Side-chain replacements in a minibinder against UPF0235 protein Thena_0803

Target, the bacterial UPF0235 protein Thena_0803: MDYKIELKVTPNAKKESIEIKDGKIYCKVSAPPEDGKANRRVIELISEFFDCKRKDVEIFSGEKSKNKILLIKSENIFKKIKGWEQ

Starting minibinder, 94 residues: NHIPTDEEAARLVKAIRPMLAAIIIQMVHMREQGIEDPELSAKADELLGRYTGRIRELRKKRRFTREEKRELVAIARELTPFLDELEAHIEANQ

Structure prediction before any mutation:
């Protein structure tokens, strides 16, 4: 099951952060915007934070824009929650 | 009052991270299915806003203070029934 989530990216940030509000992700990365560098760093931060695999997170649209759509594959995330209870 | 060990606290951090991910995913799912609930959405925003940055800080630690251990237990106790509430809402409105 794949879900599309709004994403705002701030490249060249002095401090990296993830904030989530109103169903939208706001991600600040230190990486520059060119050559996909900021996008790769965003995927790293989001997958690290949610403790999911990088393949479960991708930029679906808006690759060259600050305002993007993130695609998240939820199957592995829900499997981790159930494994914790067991 | 039970105080978790450092190992138990680290496991709570690992469990809470995907719980936060599941909350935003289920909010998006409810929106896509046209079954949003204003009270559930407001509570989801409150919990995500309160805990996303905090858990990102705590995941870096291997040893936790007594206060941090109590905090992690409280977070898990708050998120778990809320996830159940979201799942029940989705099931009831299929």
């Amino acid at each position: 099951m794949d879900y599309k989530i709004e994403l705002k990216v701030t490249p060249n940030a002095k401090k990296e952060s993830i904030e989530i509000k109103d169903g939208k992700i706001y991600c600040k990365v230190s990486a520059p915007p060119e050559d996909g560098k900021a996008n790769r760093r965003v995927i790293e931060l989001i997958s690290e934070f949610f403790d999911c695999k990088r393949k479960d997170v991708e930029i679906f649209s808006g690759e060259k824009s600050k305002n993007k759509i993130l695609l998240i594959k939820s199957e592995n995330i829900f499997k981790k929650i159930k494994g914790w209870e067991q | 009052n039970h105080i978790p060990t450092d190992e138990e606290a680290a496991r709570l951090v690992k469990a809470i991270r995907p719980m936060l991910a599941a909350i935003i995913i289920q909010m998006v799912h409810m929106r896509e299915q046209g079954i949003e609930d204003p009270e559930l959405s407001a509570k989801a925003d409150e919990l995500l806003g309160r805990y996303t940055g905090r858990i990102r800080e705590l995941r870096k630690k291997r040893r936790f203070t007594r206060e941090e251990k109590r905090e992690l237990v409280a977070i898990a106790r708050e998120l778990t029934p809320f996830l159940d509430e979201l799942e029940a809402h989705i099931e009831a409105n299929q």

The site was a largely hydrophobic surface of helices and strands. Helix 1 of the binder lay across the target's Tyr3, Phe49, Phe50, Ile77, Phe78 and Ile81 and reached its loop residue Trp84, while helix 2 ran past the target's Ile18, Ile20 and Asp22. Nothing was measured in a laboratory: every structure and effect came from a prediction. Each mutant was made from, and compared with, the current lead, initially the starting design.

Asp45Phe replaced a helix 2 aspartate that hydrogen-bonded to the backbone of target Asp22, close to that residue's negative charge. Following this replacement, the target was predicted to be bound far worse. No reliable pose emerged; the lost hydrogen bond or added bulk may have outweighed any relief of repulsion.

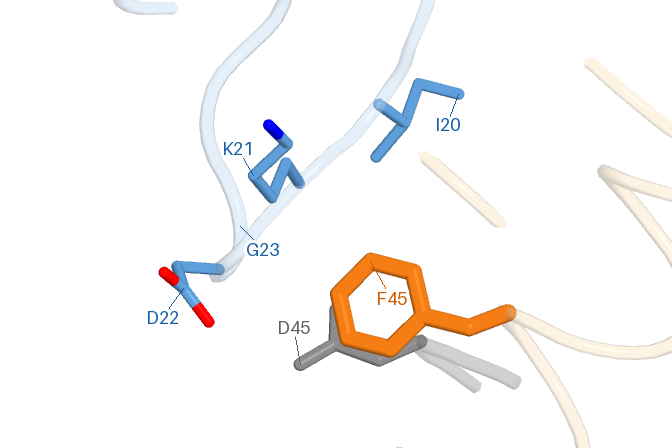
Asp45Phe beside target Lys21 and Asp22, with the old side chain gray, the new one orange and target residues blue. Throughout, dashed lines are the polar contacts of just the one model drawn; a bond that most other predictions lack is treated as absent in the text.

Leu48Thr changed a helix 2 leucine resting on target Ile20. The binder bearing it was expected to stick less well than the current lead. Threonine only grazed Ile20, suggesting that this contact needed a longer nonpolar side chain.

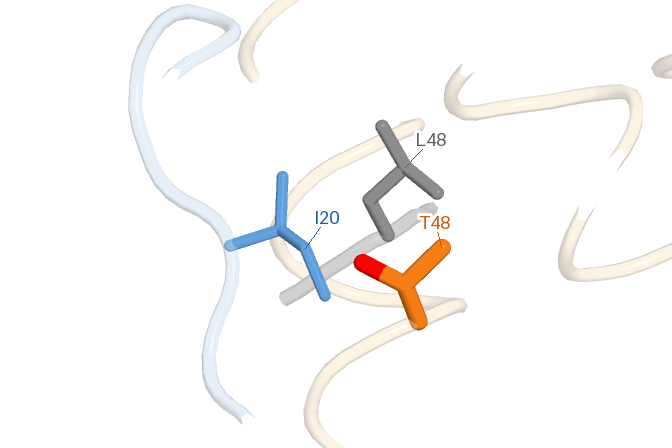
Leu48Thr beside target Ile20.

Ala21Arg and Thr80Leu changed a helix 1 alanine set against target Phe50 and Ile77 and a helix 3 threonine that brushed target Trp84. For this pair, the model expected binding to fall sharply. The binder could not be placed with confidence. A long, charged arginine probably fitted poorly in the alanine's hydrophobic niche, although neither replacement was tested alone.

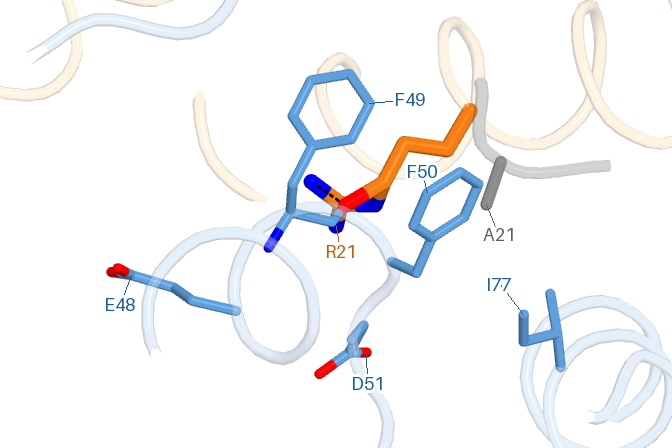
Ala21Arg with target Phe49, Phe50 and Ile77.

Ile25Tyr altered a helix 1 residue nestled among target Tyr3, Ile72, Ser74 and Phe78. With tyrosine, the modelled binder held the target much less firmly. Its pose was uncertain, perhaps because the rigid, hydroxyl-bearing ring was too large for that space.

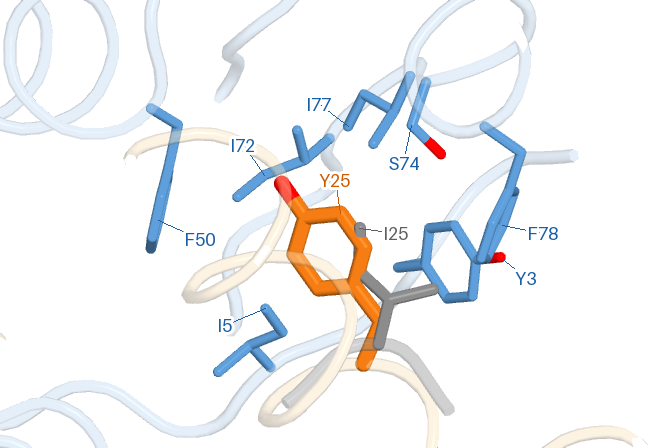
Ile25Tyr among target Tyr3, Ile72, Ser74 and Phe78.

Pro18Phe replaced a helix 1 proline lying against target Lys80 and Ile81, while Asp45Tyr replaced the aspartate bonded to target Asp22. In their presence, predicted binding appeared greatly diminished. No dependable contacts could be read. The result resembled that of Asp45Phe, but either new ring could have been responsible.

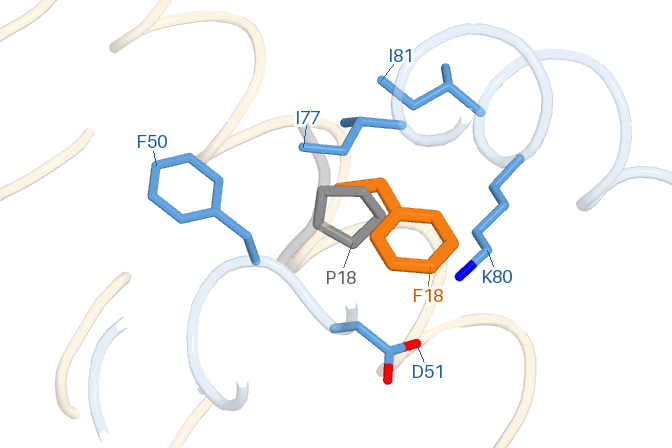
Pro18Phe with target Ile77, Lys80 and Ile81.

Arg31Tyr changed a helix 1 arginine in light contact with target Asp22 and Gly23. The computed verdict was that it destabilized binding. Tyrosine found no lasting partner, and a flexible, positive side chain plausibly suited this acidic loop better.

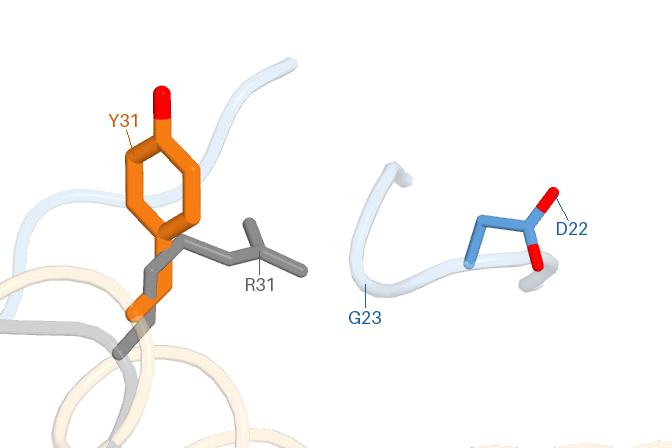
Arg31Tyr near target Asp22 and Gly23.

Arg11Gln and Ala22Ser both lay in helix 1, where the arginine had no stable target contact and the alanine sat against target Phe78. Following these replacements, the target was predicted to be bound less well. Serine scarcely met Phe78, and binder Arg17 lost its salt bridge to target Asp51 while gaining packing against Glu48. A hydroxyl may have suited the aromatic surface less than a methyl group did, though its effect was not isolated.

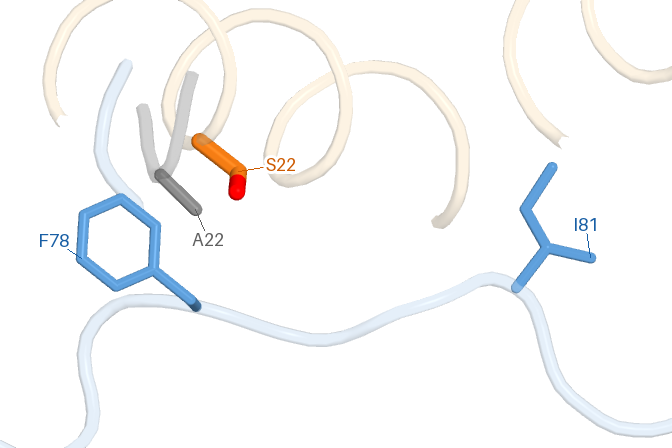
Ala22Ser with target Phe78 and Ile81.

Leu12Phe enlarged a helix 1 residue that leaned on target Trp84. The binder bearing it was expected to stick less well than the current lead. Phenylalanine still met Trp84, but binder Arg17 lost its salt bridge to target Asp51, and binder Ala21 left target Ile77. The ring may have nudged the helix out of its seat.

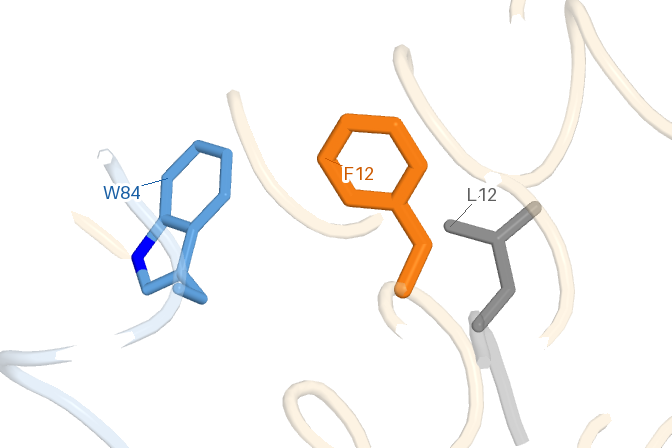
Leu12Phe beside target Trp84.

Leu12Asn and Asp45Ser changed the residues contacting target Trp84 and Asp22, respectively. For this mutant, the model expected a steep fall in binding. It found no convincing pose. Loss of nonpolar cover for the tryptophan, loss of the hydrogen bond, or both could have been the cause.

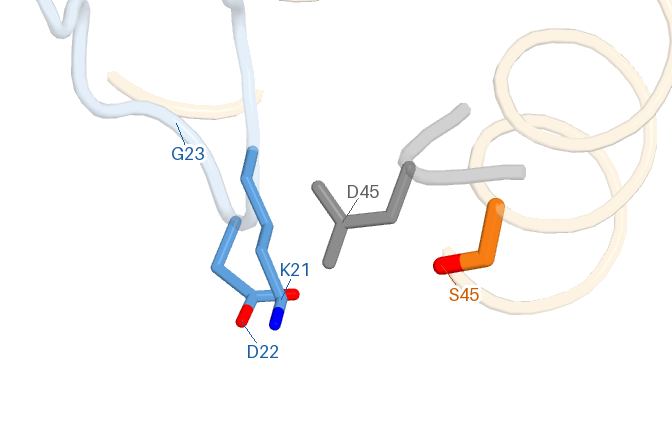
Asp45Ser near target Lys21, Asp22 and Gly23.

Glu8Gln neutralized a helix 1 residue with no regular target partner, and Thr80Ser trimmed the threonine at the edge of target Trp84. With both, the modelled binder held the target more firmly, and this mutant became the current lead. Ser80 lay against Trp84 and hydrogen-bonded to it. Removing a methyl group probably let the hydroxyl approach the indole, although Glu8Gln may also have contributed.

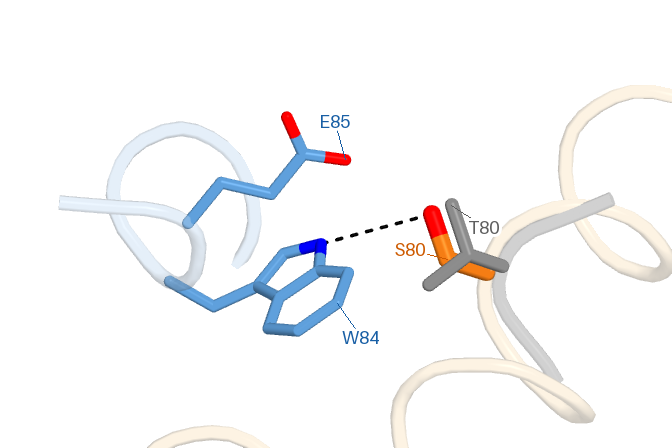
Thr80Ser with target Trp84 and Glu85.

Pro18Asn replaced the proline against target Lys80 and Ile81. In its presence, predicted binding appeared greatly enhanced, and it was carried into the current lead. Asn18 met target Ile77 and Lys80. Binder Ala21 and Ile24 gained contact with target Phe49, and binder Ala22 with target Ile77, while some contacts lapsed, including that of binder Ala15 with target Trp84. Proline lacks the backbone hydrogen-bond donor that helices use, so a modest polar substitute may have let helix 1 settle more closely.

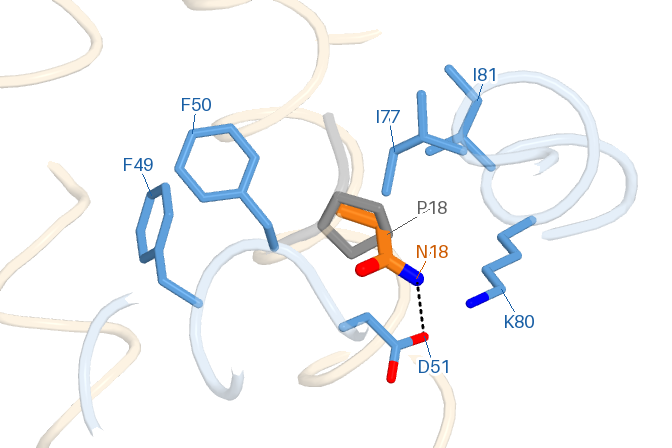
Pro18Asn with target Asp51, Ile77, Lys80 and Ile81.

Ile25Val shortened the binder isoleucine, which now touched target Tyr3, Phe50 and Phe78. The prediction classed it as destabilizing for binding. Valine kept those partners, but binder Asn18 and Ala22 both lost target Ile77, suggesting that underfilling the pocket disturbed packing along the helix.

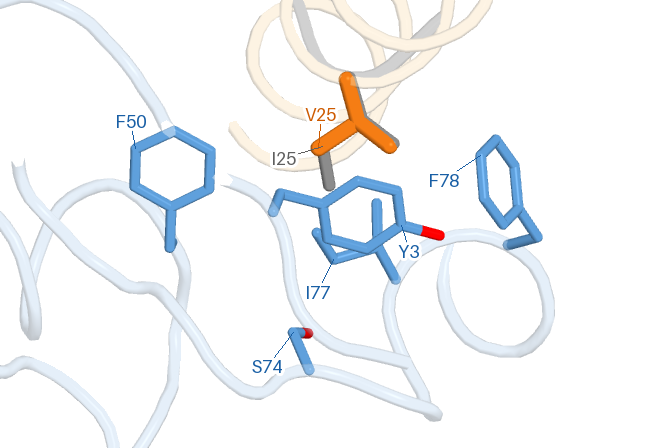
Ile25Val among target Tyr3, Phe50, Ile77 and Phe78.

Thr52Val exchanged a hydroxyl for a methyl group where helix 2 met target Ile18, Ile20 and Phe49. Following this replacement, the target was predicted to be bound about as well as by the current lead, which was retained. Valine touched the same residues, so the hydroxyl seemed to matter little in this pose.

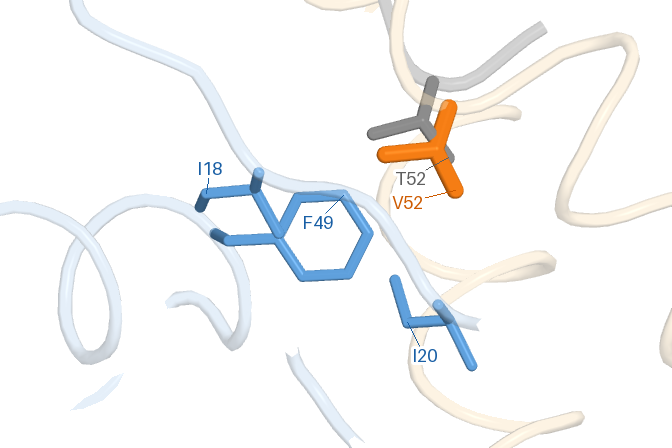
Thr52Val with target Ile18, Ile20 and Phe49.

Arg77Gln and Leu83Ile altered helix 3, where the arginine rested on target Trp84 and the leucine skimmed target Ile81. The binder bearing them was expected to stick far less well. Gln77 had no lasting target contact, and Ile83 remained marginal. Binder Asn18 and Ala22 lost target Ile77, though binder Lys14 gained a salt bridge to target Asp51. Losing arginine's broad contact with the indole was a plausible cause, but the replacements were not separated.

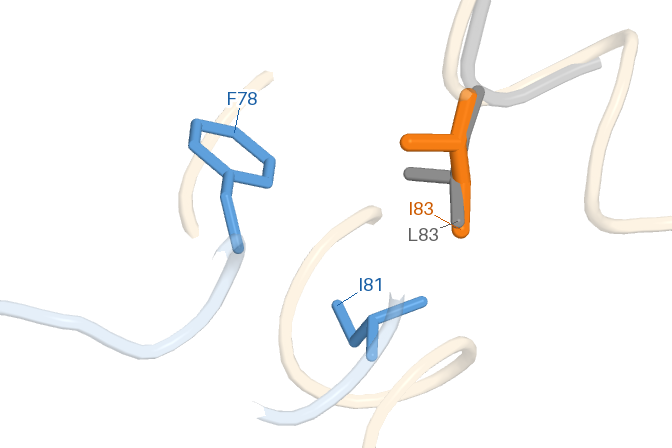
Leu83Ile near target Phe78 and Ile81.

Asn18Thr changed the residue against target Ile77 and Lys80, and Asp45His the aspartate that touched target Lys21 and bonded to the Asp22 backbone. For this pair, the model expected binding to drop greatly. No trustworthy pose remained. Threonine's branching may have strained helix 1, or histidine may have failed to reproduce the hydrogen bond.

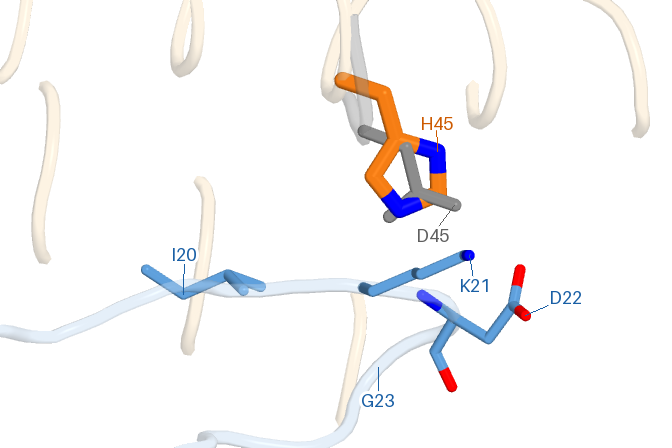
Asp45His near target Lys21 and Asp22.

Arg31His replaced an arginine now hydrogen-bonded to the backbone of target Asp22, and Ala76Leu enlarged a helix 3 alanine against target Trp84. With these, the modelled binder held the target far less firmly. Its placement was unresolved; histidine may have been too short to reach the loop, or leucine may have crowded the tryptophan.

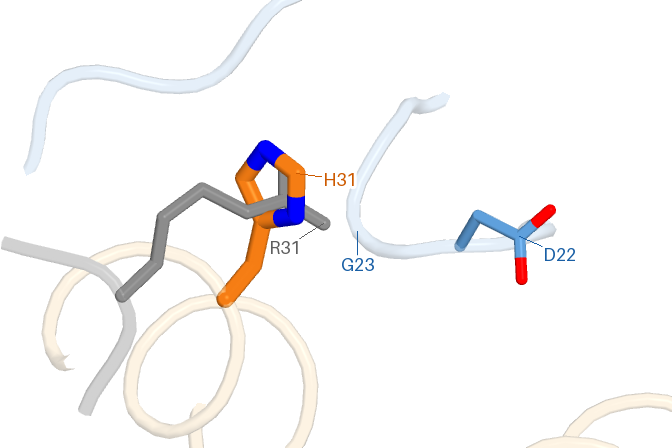
Arg31His near target Asp22 and Gly23.

Ile25Leu reshaped the side chain among target Tyr3, Phe50 and Phe78, while Glu32Trp replaced a helix 1 glutamate that just reached target Lys4. In their presence, predicted binding appeared enhanced, and the mutant became the current lead. The pose shifted: Leu25 met target Tyr3, Phe50 and Ile72, and Trp32 lay on target Lys4 and Ile69. Binder Lys14 took over from Arg17 in the salt bridge to target Asp51. The indole likely extended nonpolar packing onto the target's strands, although neither replacement could be credited alone.

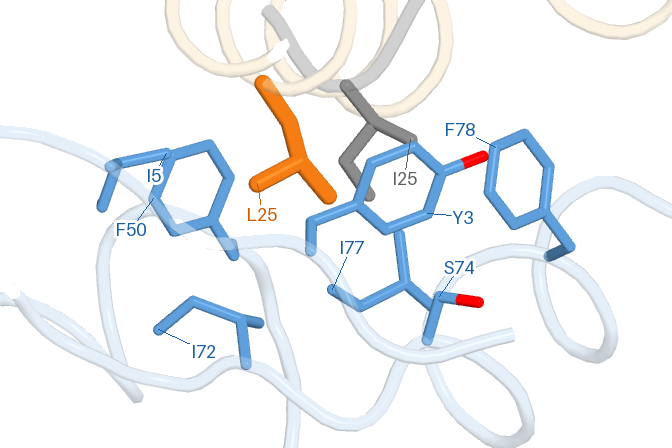
Ile25Leu among target Tyr3, Phe50, Ile72 and Phe78.

Asp37Ser, in a binder loop, was combined with Thr52Val; neither original residue consistently touched the target in the shifted pose. The computed verdict was weaker binding. The pose moved again, with Val52 against target Ile18, Ile20 and Phe49. Target Asp51 regained binder Arg17 but lost its bonds to binder Lys14 and Asn18. Valine, neutral in the earlier pose, may have drawn the binder back toward it, though an effect of Asp37Ser could not be excluded.

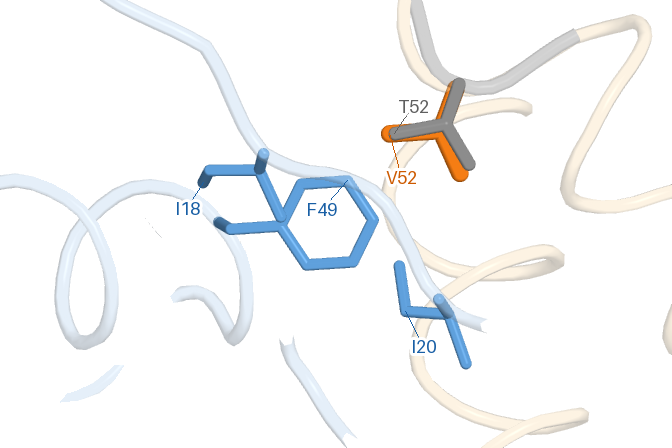
Thr52Val with target Ile18, Ile20 and Phe49, the old binder laid onto the new pose.

Asn1Ser and Thr65Ser changed binder loop residues without stable target contacts. Following these replacements, the target was predicted to be bound about equally well, and the current lead was kept. Neither serine engaged the target, and a new salt bridge between binder Glu87 and target Lys82 brought no evident benefit.

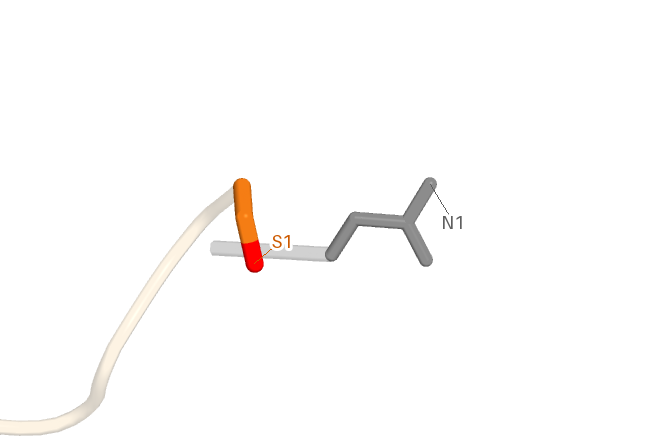
Asn1Ser, with no target residue close enough to be drawn.

The best design carried Glu8Gln, Pro18Asn, Ile25Leu, Glu32Trp and Thr80Ser. Its interface was modelled with confidence, and it was predicted to bind far better than the start.

Final sequence: NHIPTDEQAARLVKAIRNMLAAIILQMVHMRWQGIEDPELSAKADELLGRYTGRIRELRKKRRFTREEKRELVAIARELSPFLDELEAHIEANQ

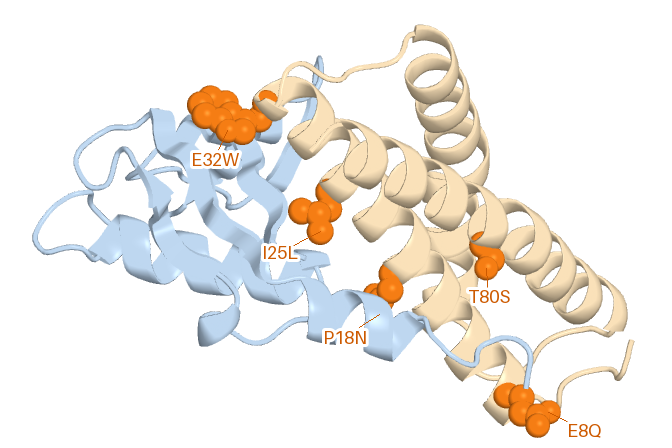
The final complex, with the target pale blue, the binder pale orange and side chains that differ from the start as orange spheres.

Overall, the predictions favored a binder whose helix 1 fitted closely along the target's hydrophobic surface. They favored alanines at binder positions 21 and 22 against target Phe50 and Phe78, and leucine or isoleucine at 25, where valine seemed too small and tyrosine too large. Asparagine in place of proline at 18 gave the clearest gain, and tryptophan at 32 was favored together with leucine at 25. Around target Trp84, the preferred binder residues were Leu12, Arg77 and the small Ala76 and Ser80. Binder Arg31 and Asp45 were best retained near the target's Asp22 loop, as was the nonpolar binder Leu48 near target Ile20, while binder Lys14 and Asn18 supplied polar partners for target Asp51. The predictions argued against aromatic rings at binder positions 12, 25, 31 and 45 and, less certainly because they came in pairs, against charged or polar replacements of the alanines at 21 and 22.